The chemical problem at this site is how to cover a mixed surface, where a tryptophan and prolines sit among charged side chains and exposed backbone groups, without burying polar atoms that have no partner. The target is an FeS cluster biogenesis domain-containing protein from Thermoactinomycetaceae, and the binder is a nanobody. Every structure and every gain, loss or tie below is computed, not measured.

Target sequence: MEIQVTGPAAKALRSKQGSETVAWRLAAVHAGCGCGEDLLFEMERDHPRPDDVWLKAEGIPFLIDPHSRSYLDRKLVVDYCEERGTFTLKSDSQIYRSHIRL

Starting nanobody: DVQLVESGGGLVHPGGSLRLSCAASGRISSNTVMGWFRQAPGKDREFVAAIFLDDGRTYYADSVQGRFTISRDNDKNSVYLQMNSLKPEDTAVYYCAAEDLSAGYDPYGTKAYWGRGTQVTVSS

The two are predicted to dock like this:
């Protein structure tokens, strides 16, 4: 499993780091109730867990738990729109989430 | 294969200090994160600290921030955990862990190496 962070995204993520490394969790969360199953993808600060998959791109660490890994393609892209100030998590085949504000 | 061997555990009074060492044998790429987890009796294993071997960036659990310091010696393939101002709550088996971030696709699912652990006991 690998991750690509675009130039604008790397710059934006680095601006959120202090003197210590911030790890970003990429998580698939089931948000619906009732008959439907809604799957939401999140990108948030977190600490490592024993079973996490670690990824690193542009000096930025990412964490993915085994459950979330099952919903994500093997090649991920984190992009950033400077005009909107928001991130997009995607792959070659789909957009997992756009308009992410960190 | 990589083997991790922890050392430096022991018994210490509250407020005391210990230094843990973790030596890696075998091939360790510079694109590796190494660190420490701990497990107290009856509790889940929890993250303590990590260091990236390529750039030396460090990472701490909130409960140890300011008291513990992780460091590396890439020439010896070793990482160290300096533990100061120890509390009874720090009593646990401390495990060294390593994950090679250069391993992109792994069809067999194995990604992390663990040591056997070293006991740290903080008791008055």
């Amino acid at each position: 499993m690998e991750i690509q962070v675009t130039g604008p995204a790397a710059k934006a993520l680095r601006s959120k780091q202090g003197s210590e490394t911030v790890a970003w969790r990429l998580a698939a969360v089931h948000a619906g109730c009732g008959c439907g199953e809604d799957l939401l993808f999140e990108m948030e600060r977190d600490h490592p867990r024993p079973d996490d998959v670690w990824l690193k791109a542009e000096g930025i660490p990412f964490l993915i738990d085994p459950h979330s890994r099952s919903y994500l393609d093997r090649k991920l892209v984190v992009d950033y729109c400077e005009e909107r100030g928001t991130f997009t998590l995607k792959s070659d085949s789909q957009i997992y989430r756009s308009h992410i504000r960190l | 294969d990589v083997q991790l061997v922890e050392s430096g555990g022991g018994l210490v009074h509250p407020g005391g200090s210990l230094r843990l060492s973790c030596a890696a044998s075998g091939r360790i790429s510079s694109n590796t994160v190494m660190g420490w987890f701990r497990q107290a009796p009856g509790k889940d294993r929890e993250f303590v600290a990590a260091i990236f071997l390529d750039d030396g960036r460090t990472y701490y659990a909130d409960s140890v921030q300011g008291r513990f310091t992780i460091s590396r010696d890439n020439d010896k393939n070793s990482v160290y955990l300096q533990m100061n101002s120890l509390k009874p709550e720090d009593t646990a088996v401390y495990y060294c862990a390593a994950e090679d971030l250069s391993a992109g696709y792994d069809p067999y699912g194995t990604k992390a190496y663990w040591g056997r652990g070293t006991q740290v006991t903080v008791s008055s």

Numbering is sequential along each chain, not by an antibody scheme. Residues belong to the nanobody unless marked as the target's. Each step modifies the parent, meaning the best design so far.

## Step 1: E99P, G104N

With E99P and G104N in CDR3, predicted affinity decreases. In the parent, Glu99 lies against target Trp54 and hydrogen-bonds to its backbone, while Gly104 pairs with the backbone of target Met1. The variant cannot be placed reliably. Adding proline and removing glycine may both restrict the loop's shape.

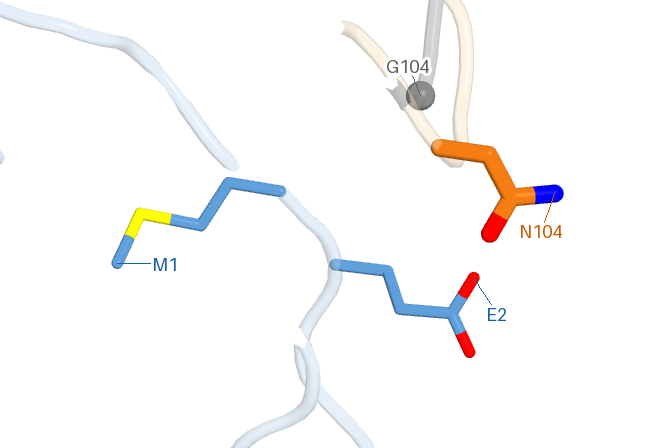
G104N near target Met1 and Glu2, overlaid on the parent's pose, with the old side chain gray, the new one orange and target residues blue. The close-ups each come from a single predicted structure, whose polar contacts are dashed; the discussion ignores those that don't recur across predictions.

## Step 2: A50P, Y105W, K111H

The combination of A50P, Y105W and K111H is predicted to be strongly deleterious. Originally, Ala50 in CDR2 grazes target Trp54, Tyr105 in CDR3 rests on target Arg74, and Lys111 has no lasting contact. No dependable binding mode emerges afterwards. Proline could disturb the strand leading into CDR2, but its effect is not isolated.

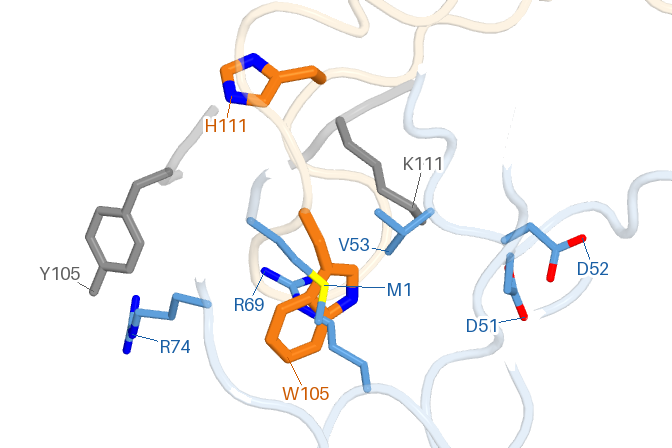
Y105W and K111H overlaid on the parent's pose, with target Asp51, Val53, Arg69 and Arg74.

## Step 3: A50Q, T58A, Y105Q

A50Q, T58A and Y105Q sharply decrease predicted affinity. The parent's Ala50 and Thr58 only brush target Trp54 and Thr21, respectively. The variant's placement is uncertain, so crowding at position 50 and loss of the ring against target Arg74 are only possible explanations.

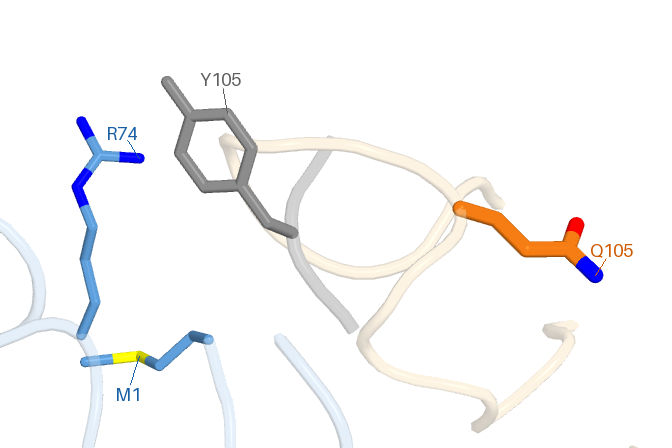
Y105Q overlaid on the parent's pose, with target Met1 and Arg74.

## Step 4: E99Y, Y105S

With E99Y and Y105S, predicted affinity increases greatly, and this variant becomes the parent. Tyr99 still lies against target Trp54, but now also covers target Pro50 and hydrogen-bonds to that residue's backbone. Thr110 takes over the bond to the target Trp54 backbone, while Ser105 gives up the contact with target Arg74. A ring bridging tryptophan and proline is the likely benefit, although the substitutions are not tested separately.

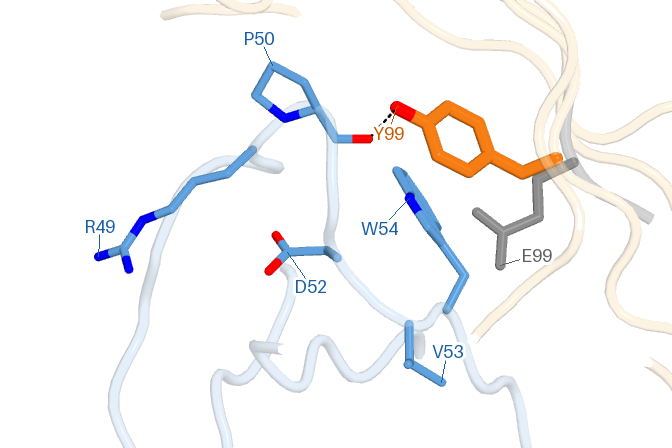
E99Y with target Arg49, Pro50, Asp52, Val53 and Trp54.

## Step 5: Y99H, P107T, T110Y

Y99H, P107T and T110Y, all in CDR3, are together predicted to be deleterious. His99 keeps target Trp54 but loses target Pro50, perhaps because it is shorter than tyrosine. Position 107 loses its backbone hydrogen bond to target Arg69, and Tyr110 trades the bond to target Trp54 for packing against target Val53.

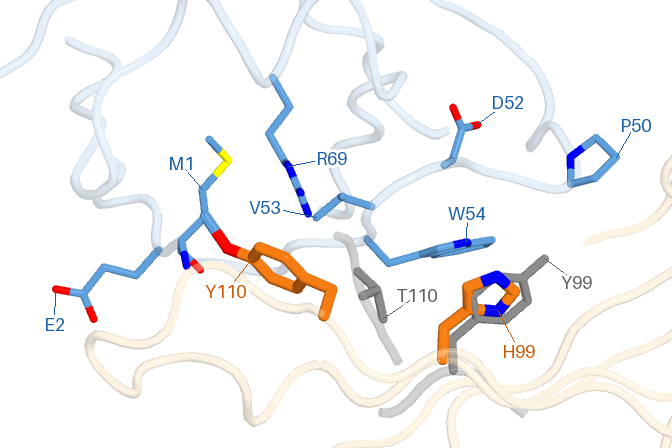
T110Y and Y99H with target Pro50, Val53, Trp54 and Arg69.

## Step 6: R57Y, L101P, G109K

Predicted affinity decreases with R57Y, L101P and G109K. In CDR2, Tyr57 meets target Pro61 in place of arginine's hydrogen bond to the target Gly59 backbone. In CDR3, Pro101 gives up most of leucine's packing against target Trp54 and Leu55, and Lys109 finds no steady partner. The lost hydrophobic cover is a plausible cost, despite new contacts elsewhere.

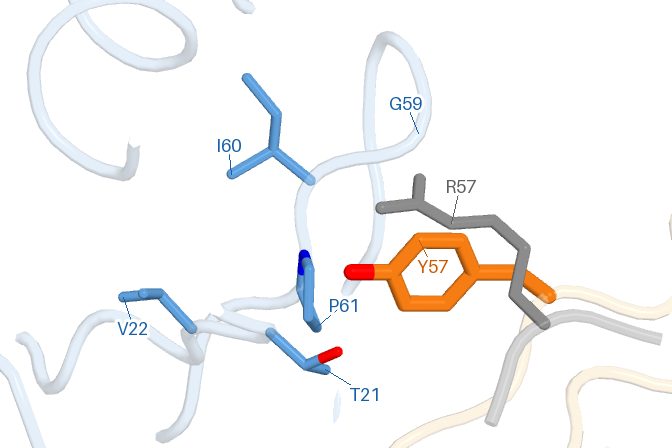
R57Y with target Thr21, Gly59 and Pro61.

## Step 7: F52Y, T110R

Pairing F52Y with T110R is predicted to be highly deleterious. The parent's Phe52, in CDR2, nestles against target Trp54, Lys56 and Pro61, and Thr110 bonds to the target backbone. No trustworthy complex is obtained for the variant. Either a hydroxyl in a largely nonpolar contact or a bulky charge at 110 could be responsible.

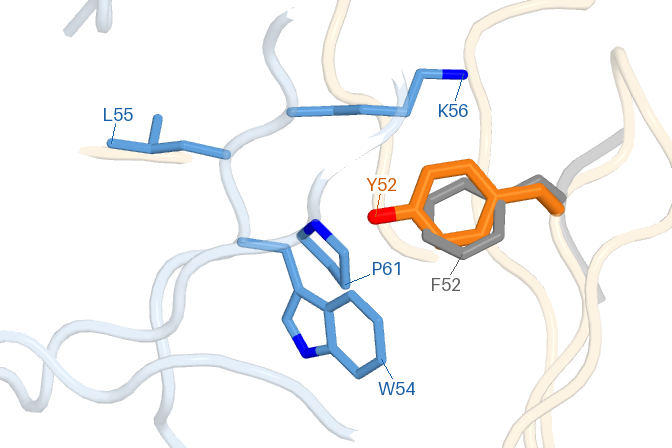
F52Y with target Trp54, Leu55, Lys56 and Pro61.

## Step 8: D54Y, Y99S, T110S

D54Y, Y99S and T110S bring a large decrease in predicted affinity. They remove the Asp54 carboxylate that pairs with target Lys56 and the ring spanning target Pro50 and Trp54, and they trim Thr110. Losing both charge pairing and packing could explain the result, but the new contacts cannot be modelled with confidence.

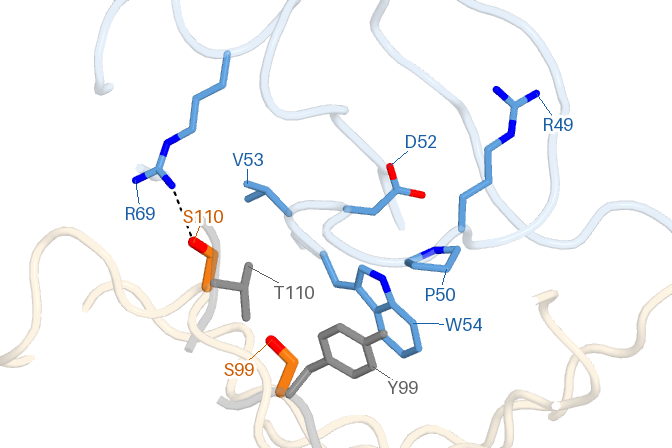
T110S and Y99S with target Pro50, Val53 and Trp54.

## Step 9: R57S, Y99R, T110S

The set R57S, Y99R and T110S is predicted to be deleterious. Arg99 stays against target Trp54 and bonds to the target Asp52 backbone, but leaves target Pro50. Ser57 and Ser110 lose the hydrogen bonds to target Gly59 and Trp54, respectively. As with histidine, touching the tryptophan seems to be only part of what position 99 can contribute.

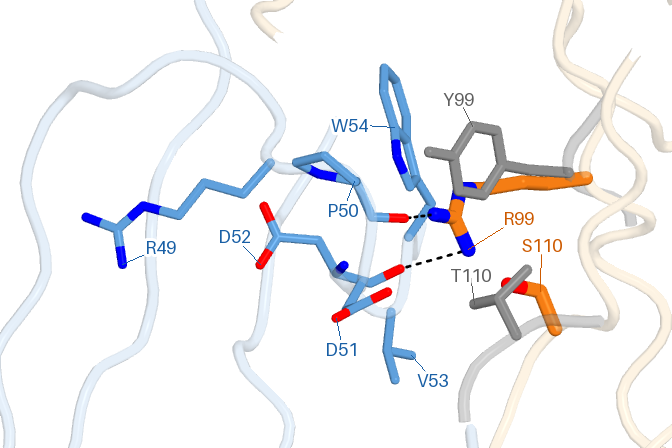
Y99R and T110S with target Pro50, Asp52, Val53 and Trp54.

## Step 10: F52I, D55Q

When CDR2 takes F52I and D55Q, predicted affinity decreases. Ile52 retains target Lys56 and Pro61 but no longer reaches target Trp54. Gln55 exchanges the salt bridge with target Lys56 for a hydrogen bond to the target Gly59 backbone, and Tyr99 loses its packing against target Pro50. Asn31 picks up the lysine, but uncharged hydrogen bonds apparently do not repay these losses.

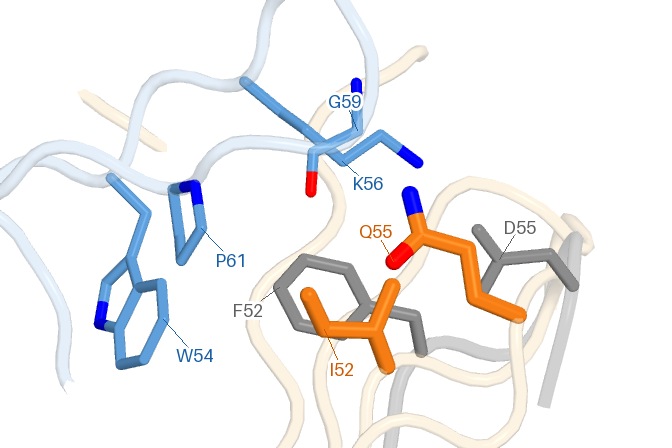
F52I and D55Q with target Trp54, Lys56, Gly59 and Pro61.

## Step 11: Y59F, L101V, Y108F

Together, Y59F, L101V and Y108F are predicted to be neutral, so the parent stays. Phe59 in CDR2 loses the hydrogen bonds to the backbone of target Ala23 and Asp46, yet still covers target Thr21, Val22 and Ala23. Val101 sits against target Leu55 and Lys56, and position 108 remains peripheral. This suggests that the ring at 59 matters more than its hydroxyl. The hydrogen bonds from Thr58 and Thr110 also vanish without net cost.

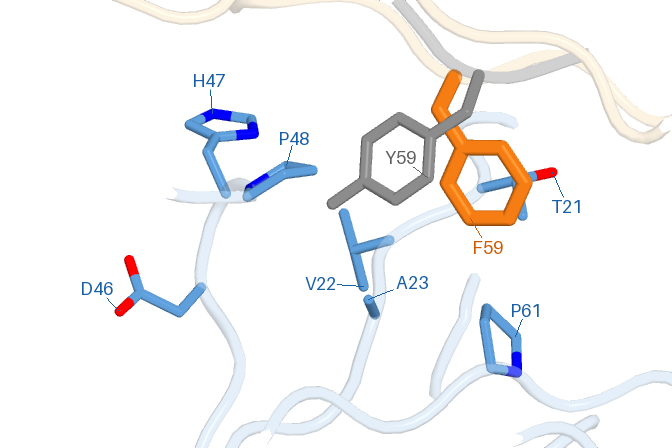
Y59F with target Thr21, Val22, Ala23, Asp46 and Pro61.

## Step 12: L53W, D100R, A103F

L53W, D100R and A103F increase predicted affinity, and all are carried forward. The new side chains do little directly: Trp53 has no stable target contact, and Arg100 only skims target Trp54. However, the Phe103 backbone and Ser102 now hydrogen-bond to the backbone of target Met1, Leu101 adds target Lys56, and Tyr59 adds target His47. CDR3 may be settling into a better shape, but no single substitution can be credited.

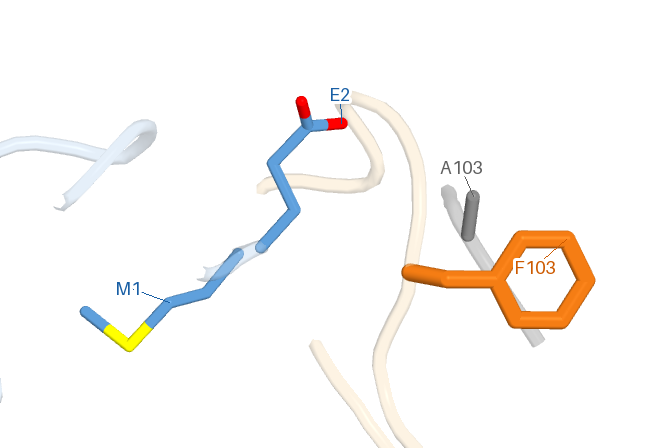
A103F with target Met1 and Glu2.

## Step 13: Y59G, S102T

Y59G with S102T is predicted to be deleterious. The parent's Tyr59 spans two target loops, touching target Thr21 and Ala23 on one and His47 and Pro48 on the other. Glycine gives up almost all of this. Thr102 keeps its backbone pairing with target Trp54, but Phe52 and Asp55 both lose target Lys56, so removing the ring may unsettle the rest of CDR2.

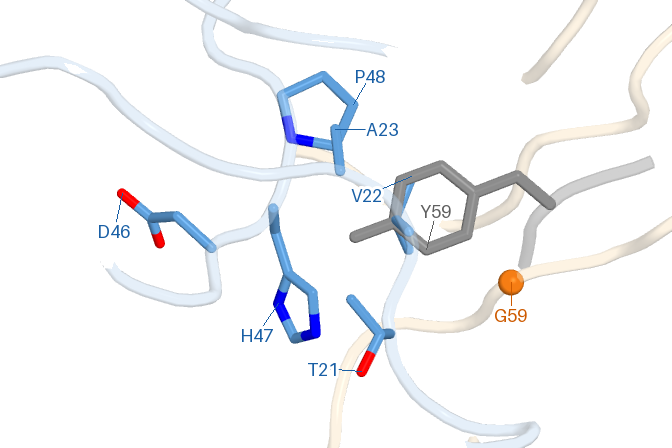
Y59G with target Thr21, Ala23, Asp46, His47 and Pro48.

## Step 14: S29P, G104A, P107D

After S29P, G104A and P107D, predicted affinity is essentially unchanged, and the parent is kept. Neither Pro29 in CDR1 nor Asp107 engages the target consistently. Ala104 leans on target Glu2, and its backbone hydrogen bond moves from that residue to target Arg74, apparently an even trade.

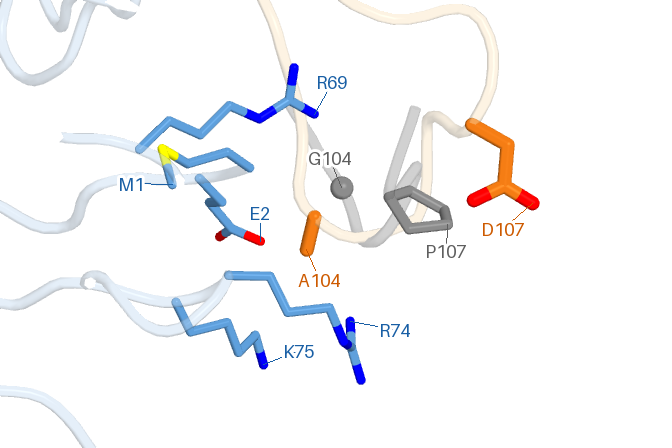
G104A and P107D with target Glu2, Arg69 and Arg74.

## Step 15: S102G, G104S, D106L

The CDR3 substitutions S102G, G104S and D106L are jointly predicted to be neutral and are not adopted. Gly102 pairs backbone to backbone with target Met1 and Trp54, which suggests that the serine side chain is dispensable. Ser104 leaves target Glu2 for target Arg69, Leu106 has no steady contact, and Phe103 loses its bond to target Met1.

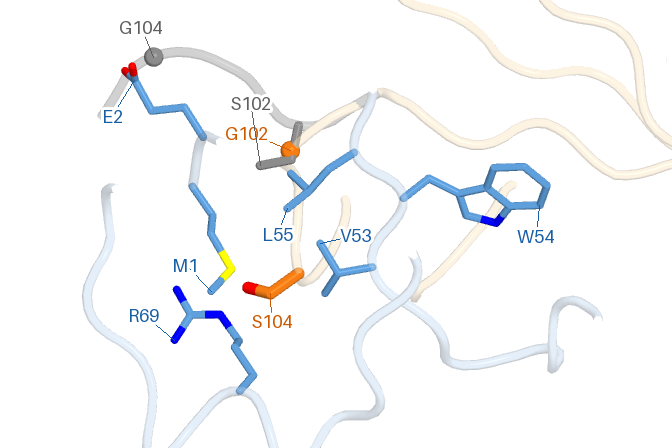
S102G and G104S with target Met1, Glu2, Trp54 and Arg69.

## Step 16: F52I, Y99F, T110Y

Predicted affinity decreases steeply with F52I, Y99F and T110Y. Phe99 lacks the hydroxyl that lets tyrosine bond to the target Pro50 backbone, Ile52 removes a ring beside target Trp54, and Tyr110 adds bulk near target Val53. With no reliable structure, and with F52I and T110Y both present in earlier losses, the hydroxyl cannot be singled out.

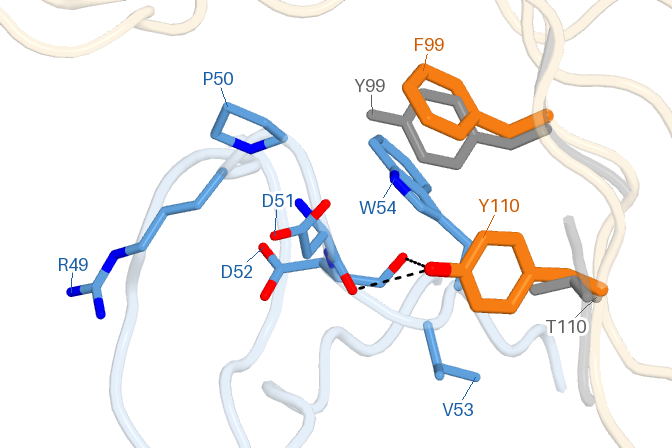
T110Y and Y99F with target Pro50, Asp52, Val53 and Trp54.

## Step 17: D55W, G109Q

D55W plus G109Q is predicted to be severely deleterious. Trp55 replaces the salt bridge with packing against target Trp54, Lys56 and Pro61, while Gln109 has no regular partner. The nanobody shifts: Val33 leaves target Trp54, and framework Phe37 leaves target Pro48 and Arg49. The indole may be competing for the patch that Phe52 normally covers, gaining local contact at the expense of the overall fit.

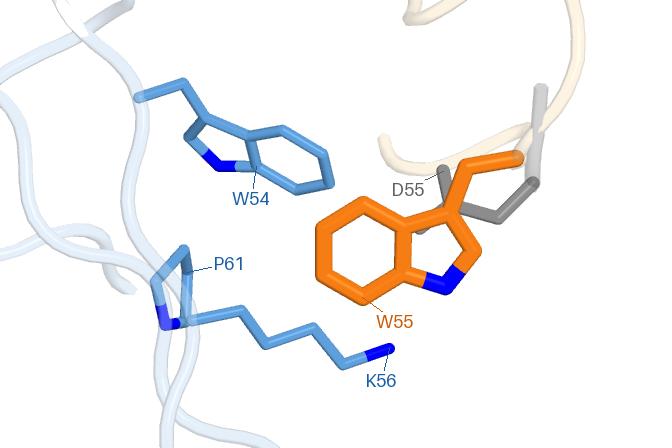
D55W with target Trp54, Lys56 and Pro61, with the parent overlaid on the new pose.

## Step 18: Y59S, G104N, P107K

With Y59S, G104N and P107K, predicted affinity decreases greatly. Ser59 keeps a hydrogen bond to target His47 but none of the ring's packing. As with glycine here, Phe52 and Asp55 lose target Lys56. Asn104 bonds to target Glu2, Asp106 pairs with target Arg74, and Lys107 stays unengaged. These CDR3 contacts seem unable to replace the ring.

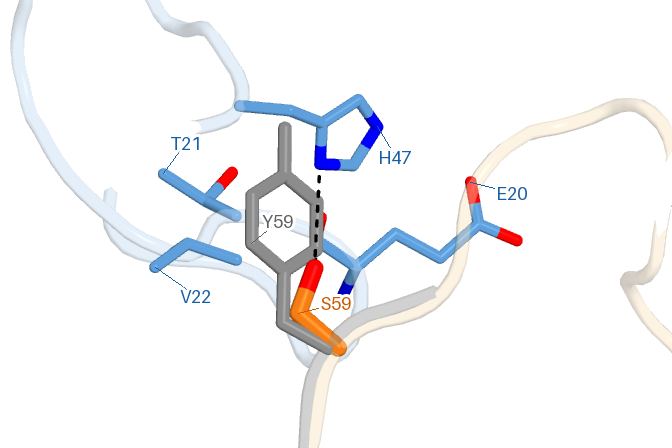
Y59S with target Glu20, Thr21, Val22 and His47, with the parent overlaid on the new pose.

## Step 19: R57S, S102G, P107D

Combining R57S, S102G and P107D is predicted to be beneficial, and the variant replaces the parent. Where Pro107 only grazed target Arg74, Asp107 forms a salt bridge with target Arg69. Gly102 pairs with the backbone of target Met1 and Trp54. Ser57 gives up hydrogen bonds to target Thr21 and Gly59, while Phe47 and Ala50 close in on target Trp54. Each substitution has already appeared in a neutral or deleterious set, and Asp107 makes no salt bridge in step 14, so the benefit seems to depend on context.

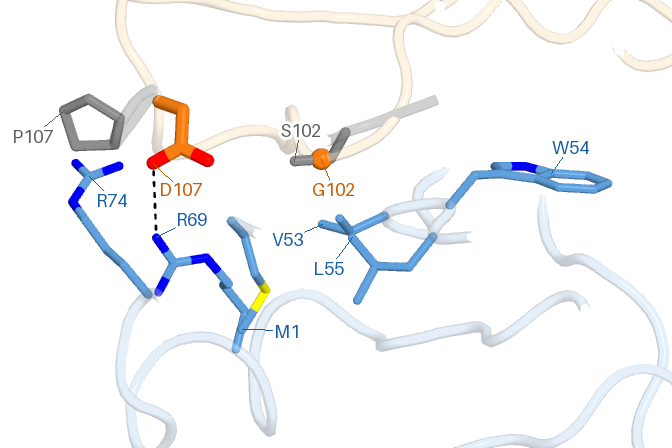
S102G and P107D with target Met1, Trp54, Arg69 and Arg74.

## The resulting design

The best design overall comes from step 19, with predicted affinity far above that of the start. It carries L53W, R57S, E99Y, D100R, S102G, A103F, Y105S and P107D.

Final sequence: DVQLVESGGGLVHPGGSLRLSCAASGRISSNTVMGWFRQAPGKDREFVAAIFWDDGSTYYADSVQGRFTISRDNDKNSVYLQMNSLKPEDTAVYYCAAYRLGFGSDDYGTKAYWGRGTQVTVSS

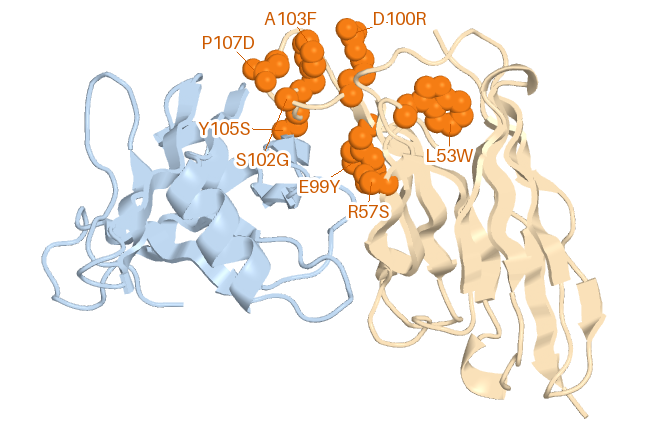
The whole final complex, with the target pale blue, the binder pale orange and side chains that differ from the start as orange spheres.

The predictions favor a binder that surrounds target Trp54 with nonpolar and aromatic side chains, here Val33, Phe47, Ala50, Phe52, Tyr99 and Leu101. Tyrosine is the preferred residue tried at 99, where it also reaches target Pro50 alongside framework Phe37 and Trp114. Position 59 appears to need an aromatic ring, with the hydroxyl optional.

Around that core, they favor aspartates at 54 and 55 facing target Lys56 and, in the final context, at 107 facing target Arg69. Glycine or serine at 102 suits CDR3's hydrogen bonding to the backbone of target Met1 and Trp54.

Because the substitutions come in groups, the warnings are inferences too. The predictions argue against shrinking 59, replacing Phe52 or Tyr99, trading away the CDR2 aspartates, and putting proline at 50, 99 or 101.